# Reshaping a minibinder against a DUF1819 family protein

The target was a DUF1819 family protein from Enterobacterales: MRYARTIRWRIEGLGDEFMTDLLAASERAYVQMLMMSLLIHSPVVADFMRHTLAEARRTYKPALTADAWSEFYDTRVRAYAELGGFSDSTVKKMGNNAIKALVDSGYLSDSRTKKIQPVYLMPEVKDWLVRLGREDLIEVMECTI

The starting binder was: MTKKEFKELVKEMLELFEKNGGKDLSEELYELIYMFFVLSDEIDFRDVKEIMRQFRKVYRKRKKK

The predicted pose of the binder on its target:
């Protein structure tokens, strides 16, 4: 028996039914369910996708620039006072982690070239977003070219 | 908590989940995913994806039988 002190927390708004579905889901759906959970927990990443990634798609850009996160962050720090307290190194790490998540969930090809890739949201993931009252994330997560 | 300590904890949870036939650990798995969001500096999305794939493998193995 072990102590799981750091595992005592739970994902806000997601319960046992979500976890069961996550365990049973197809390979593509479970990755999207994990990404969904990340976006619910991390509004700044969702906002990056909503603002910067979507704008790149609308303007037919094949990839995100190396400065995409830093430019996004500078724009958003004026709107979110809590973001203005982080060091430059912390902000850079936040961006690196966000880009890696987009790569690992299929939105970007890799961290270097950052080619934008289409993502077609599985029906069961859309259903969960509706159930949670987060239909706003359907447009964010669905990356059709 | 360090990334190494977290991975050791996950290994123990996975062993317990397997012993229980892929049952009765949903709250612990839920907290594991939540800890990913708390420890995002230490644990990236790829780590969570791989960890969950291992739990899914145990869970889905029991469903096939």
């Amino acid at each position: 028996m072990r102590y799981a002190r750091t595992i005592r927390w739970r994902i806000e708004g997601l319960g046992d039914e979500f976890m069961t579905d996550l365990l049973a889901a197809s390979e593509r759906a479970y990755v999207q369910m994990l990404m969904m959970s990340l976006l619910i927990h991390s509004p700044v990443v969702a906002d990056f996708m909503r603002h910067t990634l979507a704008e790149a798609r609308r303007t037919y850009k094949p990839a995100l620039t190396a400065d995409a996160w830093s430019e996004f962050y500078d724009t958003r720090v004026r709107a979110y006072a809590e973001l203005g307290g982080f060091s430059d190194s912390t902000v850079k790490k936040m961006g690196n982690n966000a880009i890696k998540a987009l790569v690992d969930s299929g939105y970007l090809s890799d961290s270097r070239t950052k080619k934008i890739q289409p993502v077609y949201l599985m029906p069961e993931v859309k259903d969960w977003l509706v159930r949670l009252g987060r239909e706003d994330l359907i447009e964010v997560m669905e990356c059709t070219i | 908590m360090t990334k190494k300590e977290f991975k050791e904890l996950v290994k123990e949870m996975l062993e317990l989940f397997e012993k229980n036939g892929g049952k009765d650990l949903s709250e612990e798995l839920y907290e594991l995913i939540y800890m990913f969001f708390v420890l995002s500096d230490e644990i990236d999305f790829r780590d969570v994806k791989e960890i969950m794939r291992q739990f899914r493998k145990v869970y889905r193995k029991r469903k096939k039988k």

Every structure and outcome here was predicted, and nothing was measured.

## The second and third helices

The first candidate, Y30->F + F45->M + R46->K in the binder, ranked far lower than the start. Binder Y30 had touched target M19, R46 had formed a salt bridge with target D104, and F45 had nestled among target V31, L34, M35, L38 and A101. That greasy patch may favor an aromatic ring, but the candidate could not be placed reliably, and no replacement was isolated.

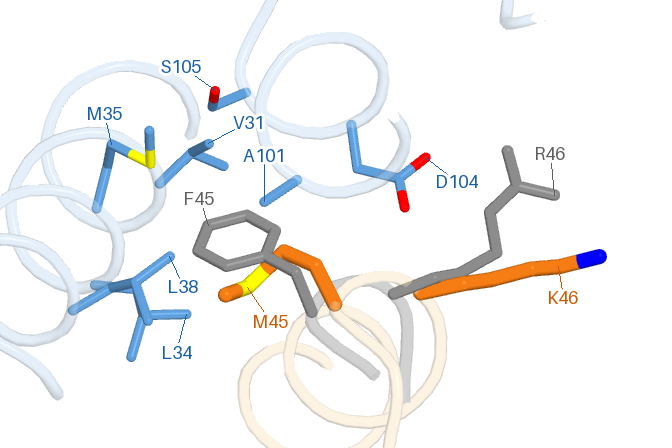
F45->M + R46->K overlaid on the earlier pose near target L34, M35 and D104, with old side chains gray, new ones orange and target residues blue. Dashes in these pictures mark polar contacts in a single prediction; a bond that most other predictions lack is treated as absent in the text.

Next, Y30->R + I33->V + F55->Y was far inferior by the score, and its position was uncertain. Binder Y30 and I33 had both leaned on target M19, while F55 grazed target L23. A charge and a shorter side chain plausibly made a poorer cover for the methionine.

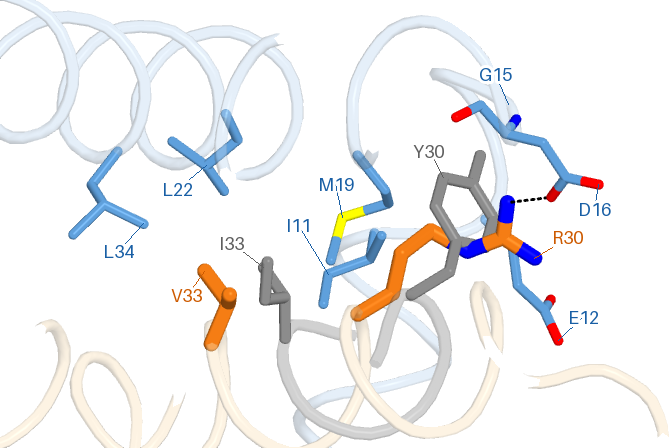
Y30->R + I33->V near target D16, M19 and L22.

F37->L + R56->I + Y59->F was expected to reduce affinity greatly. Binder F37 had rested against target S37, L38 and H41, and Y59 against target L23 and A24. Binder R56 had paired with target E27 and hydrogen-bonded to the backbone of target L22, L23 and A25. Isoleucine can do neither, a possible cause, though no dependable complex emerged.

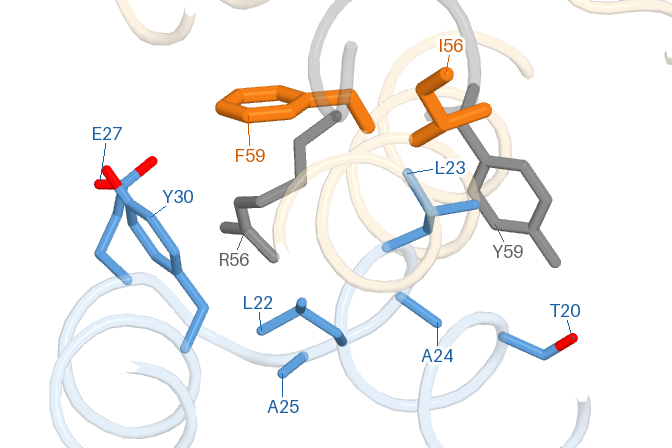
R56->I + Y59->F overlaid on the earlier pose near target L23, A24 and E27.

With F6->L + V38->T + R46->K, the binder ranked higher, and this became the working design. Position 6 had no lasting target contact either way, and position 38 went from brushing target H41 to brushing S42. Binder K46 kept the backbone hydrogen bond to target D104 but lacked the salt bridge. The benefit may have been indirect, since binder Y30, F37 and L39 gained hydrogen bonds to target D16, S42 and N97, respectively.

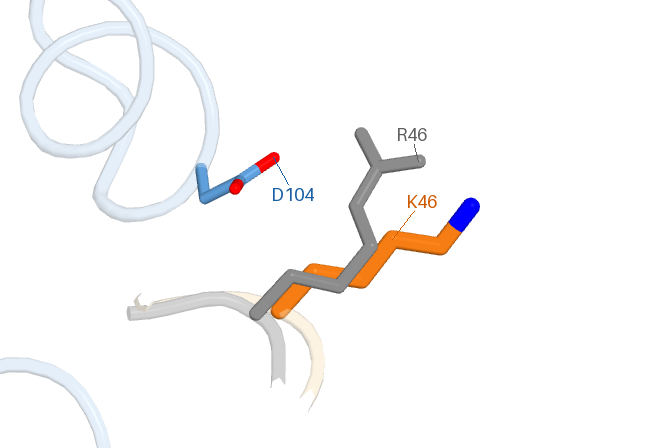
R46->K beside target D104.

Y34->E + M35->E + R56->Y ranked far below the working design and found no convincing placement. Binder Y34 had touched target R5, while binder M35 had no regular partner. Losing the arginine's polar network was again a suspect, although two new negative charges could also have contributed.

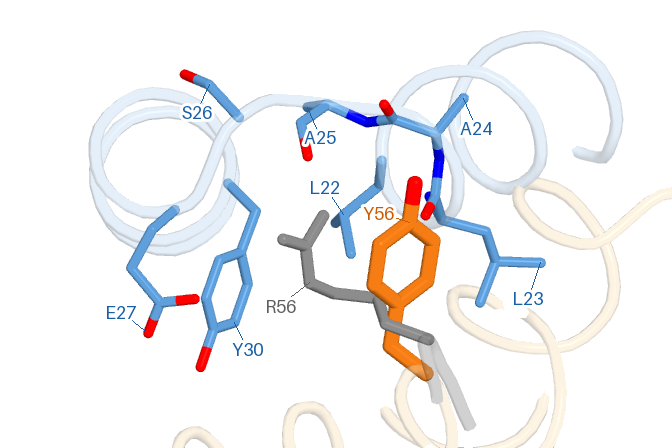
R56->Y overlaid on the earlier pose near target L23, A25 and E27.

A single replacement, V48->Y, was far inferior by the score. The binder's valine had sat against target L34. With no trustworthy pose to inspect, the likely inference was that tyrosine needed more room than this spot offered.

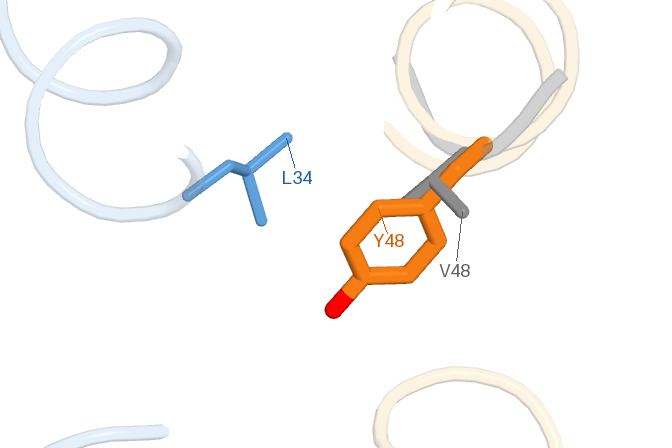
V48->Y beside target L34.

R60->M left the ranking about unchanged and was not kept. Hydrogen bonds to the backbone of target A24 and A25 gave way to simple packing against A24, suggesting that this arginine was dispensable.

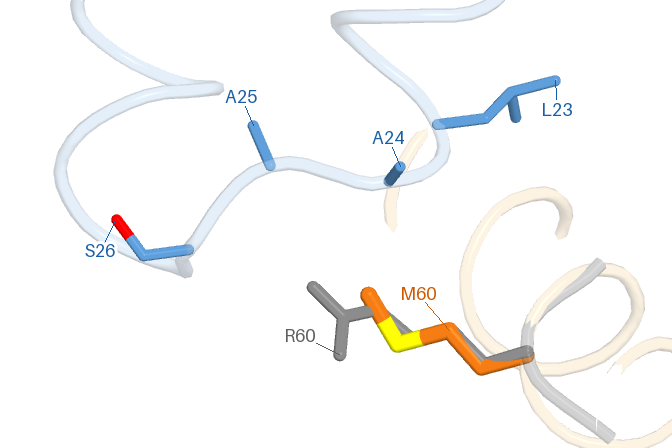
R60->M near target A24 and A25.

For S40->E + K46->L + V48->W, predicted affinity fell sharply, and the binding arrangement was unresolved. Binder S40 had only skimmed target N97, and K46 had held target D104 through a backbone bond. Tryptophan may have crowded target L34, echoing the lone tyrosine replacement at position 48.

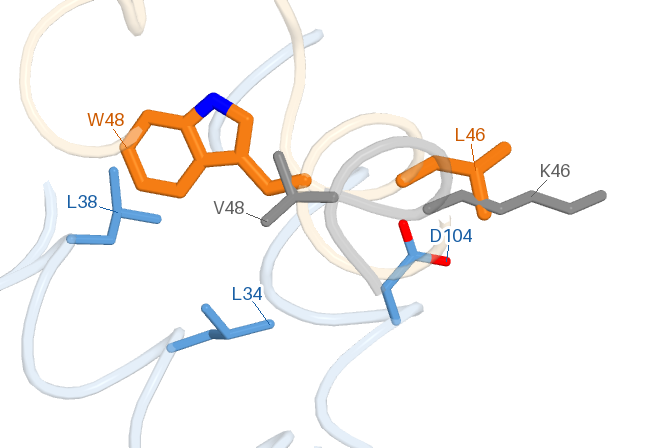
V48->W + K46->L near target L34, L38 and D104.

## Around the target's M19 and L23

Y30->F + T38->L + R53->I ranked far lower, without a reliable pose. Binder T38 and R53 had made only glancing contacts with target S42 and Y30, respectively. The binder's own Y30 had lain against target W9, G15 and M19 and hydrogen-bonded to D16. Phenylalanine keeps the ring but lacks the hydroxyl, which might explain part of the loss.

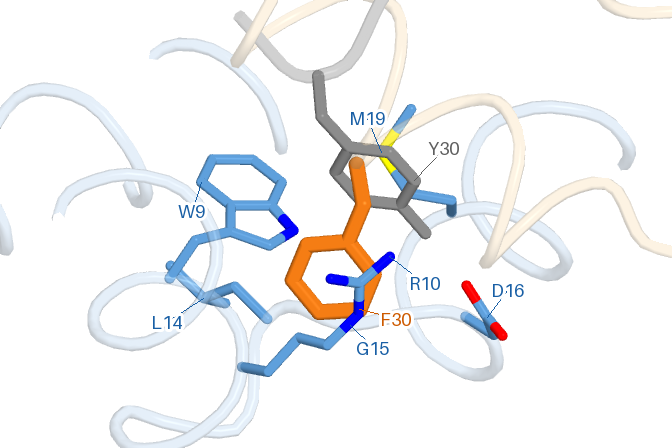
Y30->F overlaid on the earlier pose near target W9, D16 and M19.

Then came Y30->R + R56->L + Y59->F, also far inferior by the score and uncertainly placed. A ring remained available for target L23 and A24, but the ring on target M19 and the charge facing target E27 were gone. Either loss could have mattered.

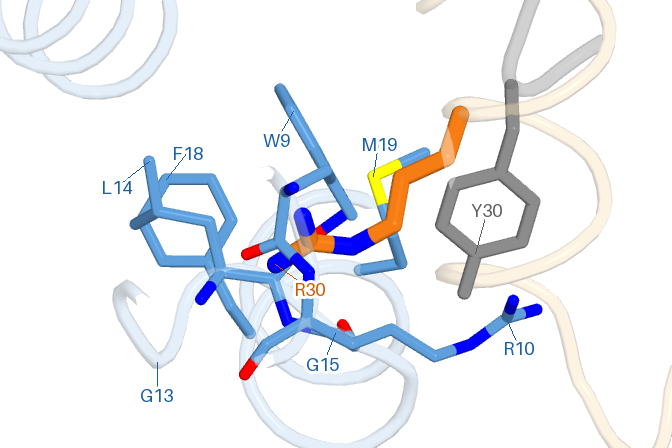
Y30->R overlaid on the earlier pose near target W9, F18 and M19.

## Between the target's Y30 and D104

R53->T was expected to reduce affinity. Where arginine had scarcely reached target Y30, threonine formed hydrogen bonds with it. Meanwhile, binder L39 and D41 lost contacts with target N97, so the local gain may have been outweighed by changes elsewhere.

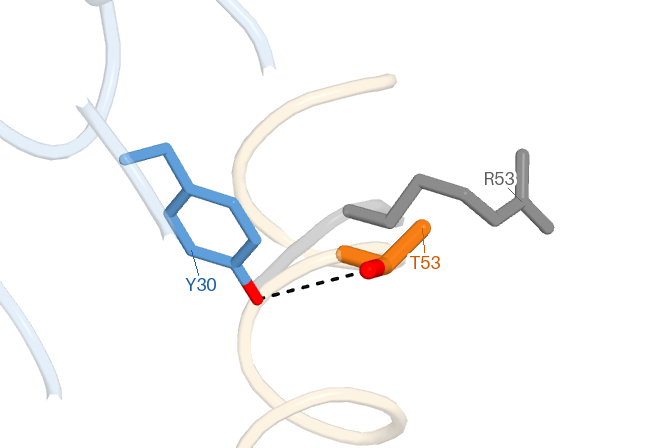
R53->T beside target Y30.

K49->S ranked lower than the working design. Lysine had laid its long chain against target V31 and D104 and donated a hydrogen bond to the D104 backbone. Serine kept a backbone bond to target Y30 and added another hydrogen bond there, but was apparently too short to reach the other partners.

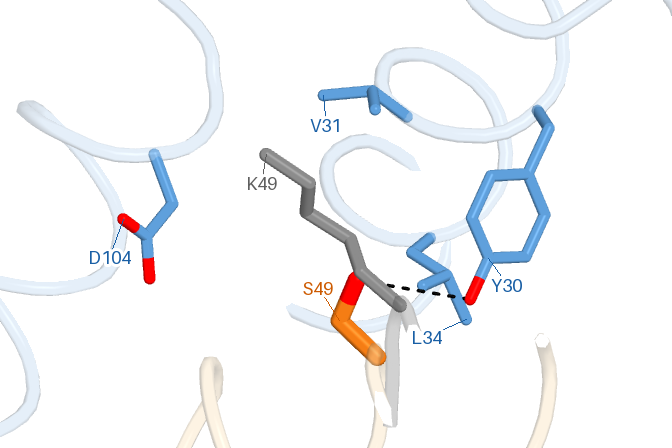
K49->S near target Y30, V31 and D104.

K46->G scored about the same and was not carried forward. The backbone bond to target D104 survived, as it needs no side chain. Binder F37 and L39 lost backbone bonds to the target at little apparent cost, a reason for caution in crediting those bonds earlier.

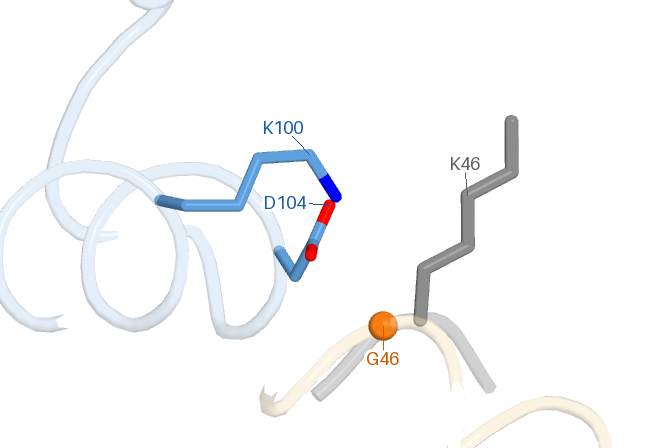
K46->G near target K100 and D104.

## The hydrophobic face and its rim

I33->L was superior by the score and entered the working design. Leucine stayed on target M19 but gave up isoleucine's contact with target W9, while binder L39 gained packing against target S42. Leucine generally suits a helix better, which may have helped; the contacts alone did not explain the gain.

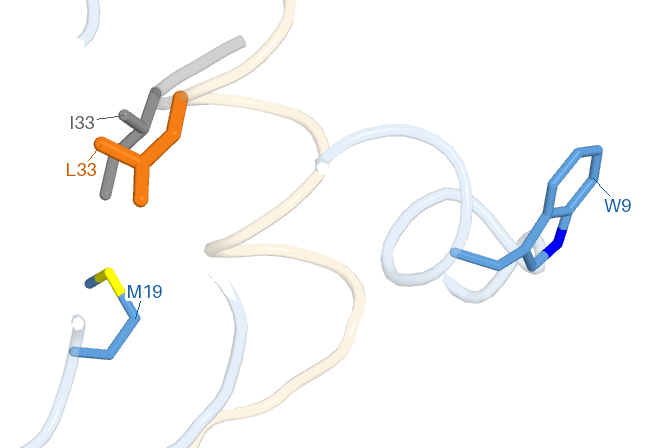
I33->L near target W9 and M19.

F37->M + Y59->F + R60->L was expected to enhance affinity, and all three replacements were kept. Binder M37 retained target S37, H41 and the backbone bond to S42, but traded target L38 for I11, and binder F36 gained contact with target L34. Binder F59 still covered target L23 and A24, while L60 lost arginine's hydrogen bonds to the target backbone. Flexible methionine may have fitted better, but its contribution was not isolated.

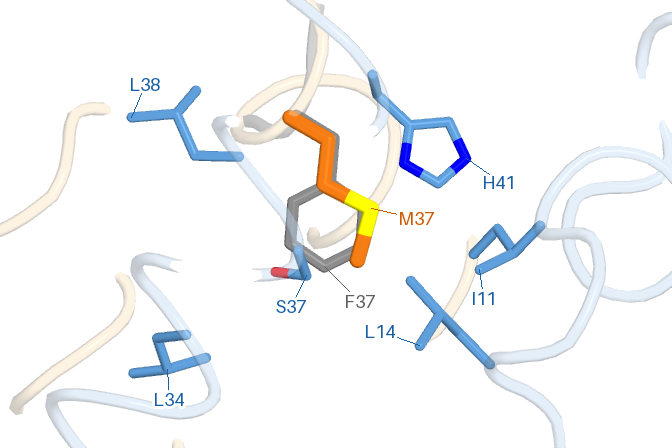
F37->M near target I11, S37, L38 and H41.

E18->I + Y30->A + M37->F ranked lower. Binder position 18 had no persistent target contact before or after. Alanine still touched target M19 but lost tyrosine's contact with target R8 and its hydrogen bond to D16. The restored phenylalanine exchanged target I11 for L38, and binder F36 lost its packing against target L34 and L38. Changes at either 30 or 37 could have been responsible.

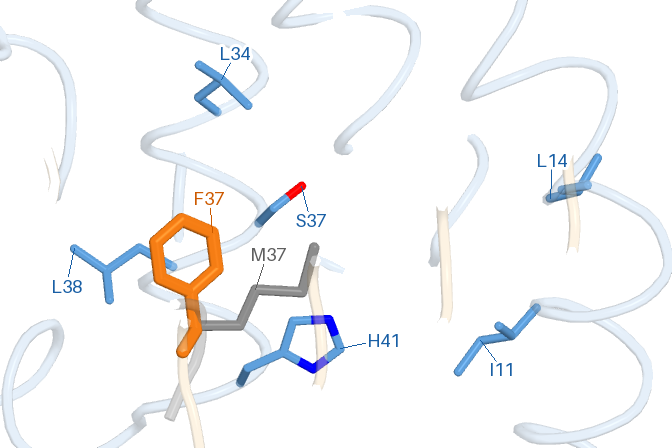
M37->F near target I11, L34, L38 and H41.

K49->I was far inferior by the score. Isoleucine preserved the contacts with target Y30 and V31 and touched D104, but could not donate lysine's hydrogen bond to the D104 backbone. Serine had lost that same bond, suggesting that it mattered, though the contacts did not explain why isoleucine cost so much.

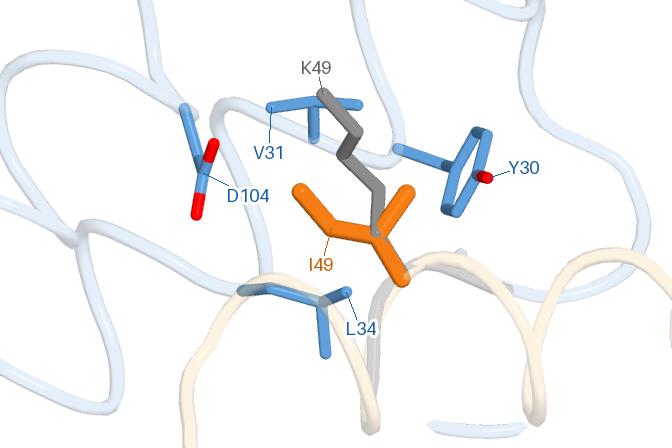
K49->I near target Y30, V31 and D104.

## The whole interface

The best design carried F6->L + I33->L + F37->M + V38->T + R46->K + Y59->F + R60->L. It ranked far higher than the start, and its interface was predicted with confidence.

Its sequence was: MTKKELKELVKEMLELFEKNGGKDLSEELYELLYMFMTLSDEIDFKDVKEIMRQFRKVFLKRKKK

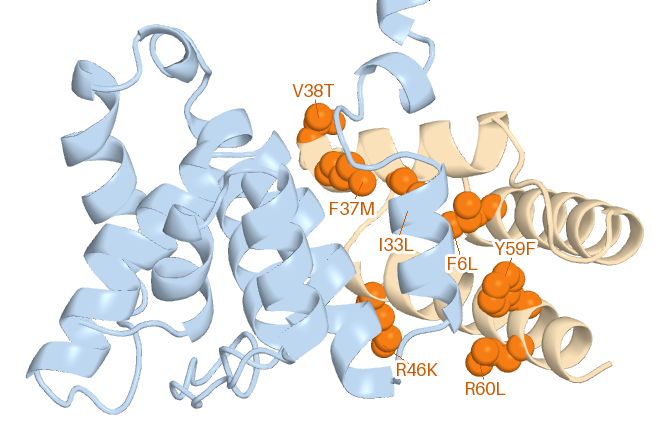
The final complex, with the target pale blue, the binder pale orange and side chains that differ from the start as orange spheres.

What did this target want? The predictions favored a fitted hydrophobic center. Binder F45 occupied the patch around target V31, L34 and M35, with compact V48 and flexible M52 also meeting target L34. Leucine was preferred to isoleucine at binder position 33, against target M19. Binder M37 and F59 suited their nonpolar contacts, though they succeeded only as part of a group.

Around that center, the predictions favored polar groups with reach. The clearest was binder K49, extending to the backbone of target D104. Combined replacements also supported keeping binder R56 for target E27 and the nearby backbone, and binder Y30 for target D16 and M19. Binder positions 46 and 60 were forgiving. The changes to avoid, by these predictions, were large rings at 48, short or purely hydrophobic side chains at 49, threonine at 53, and combinations that removed the binder's Y30 or R56.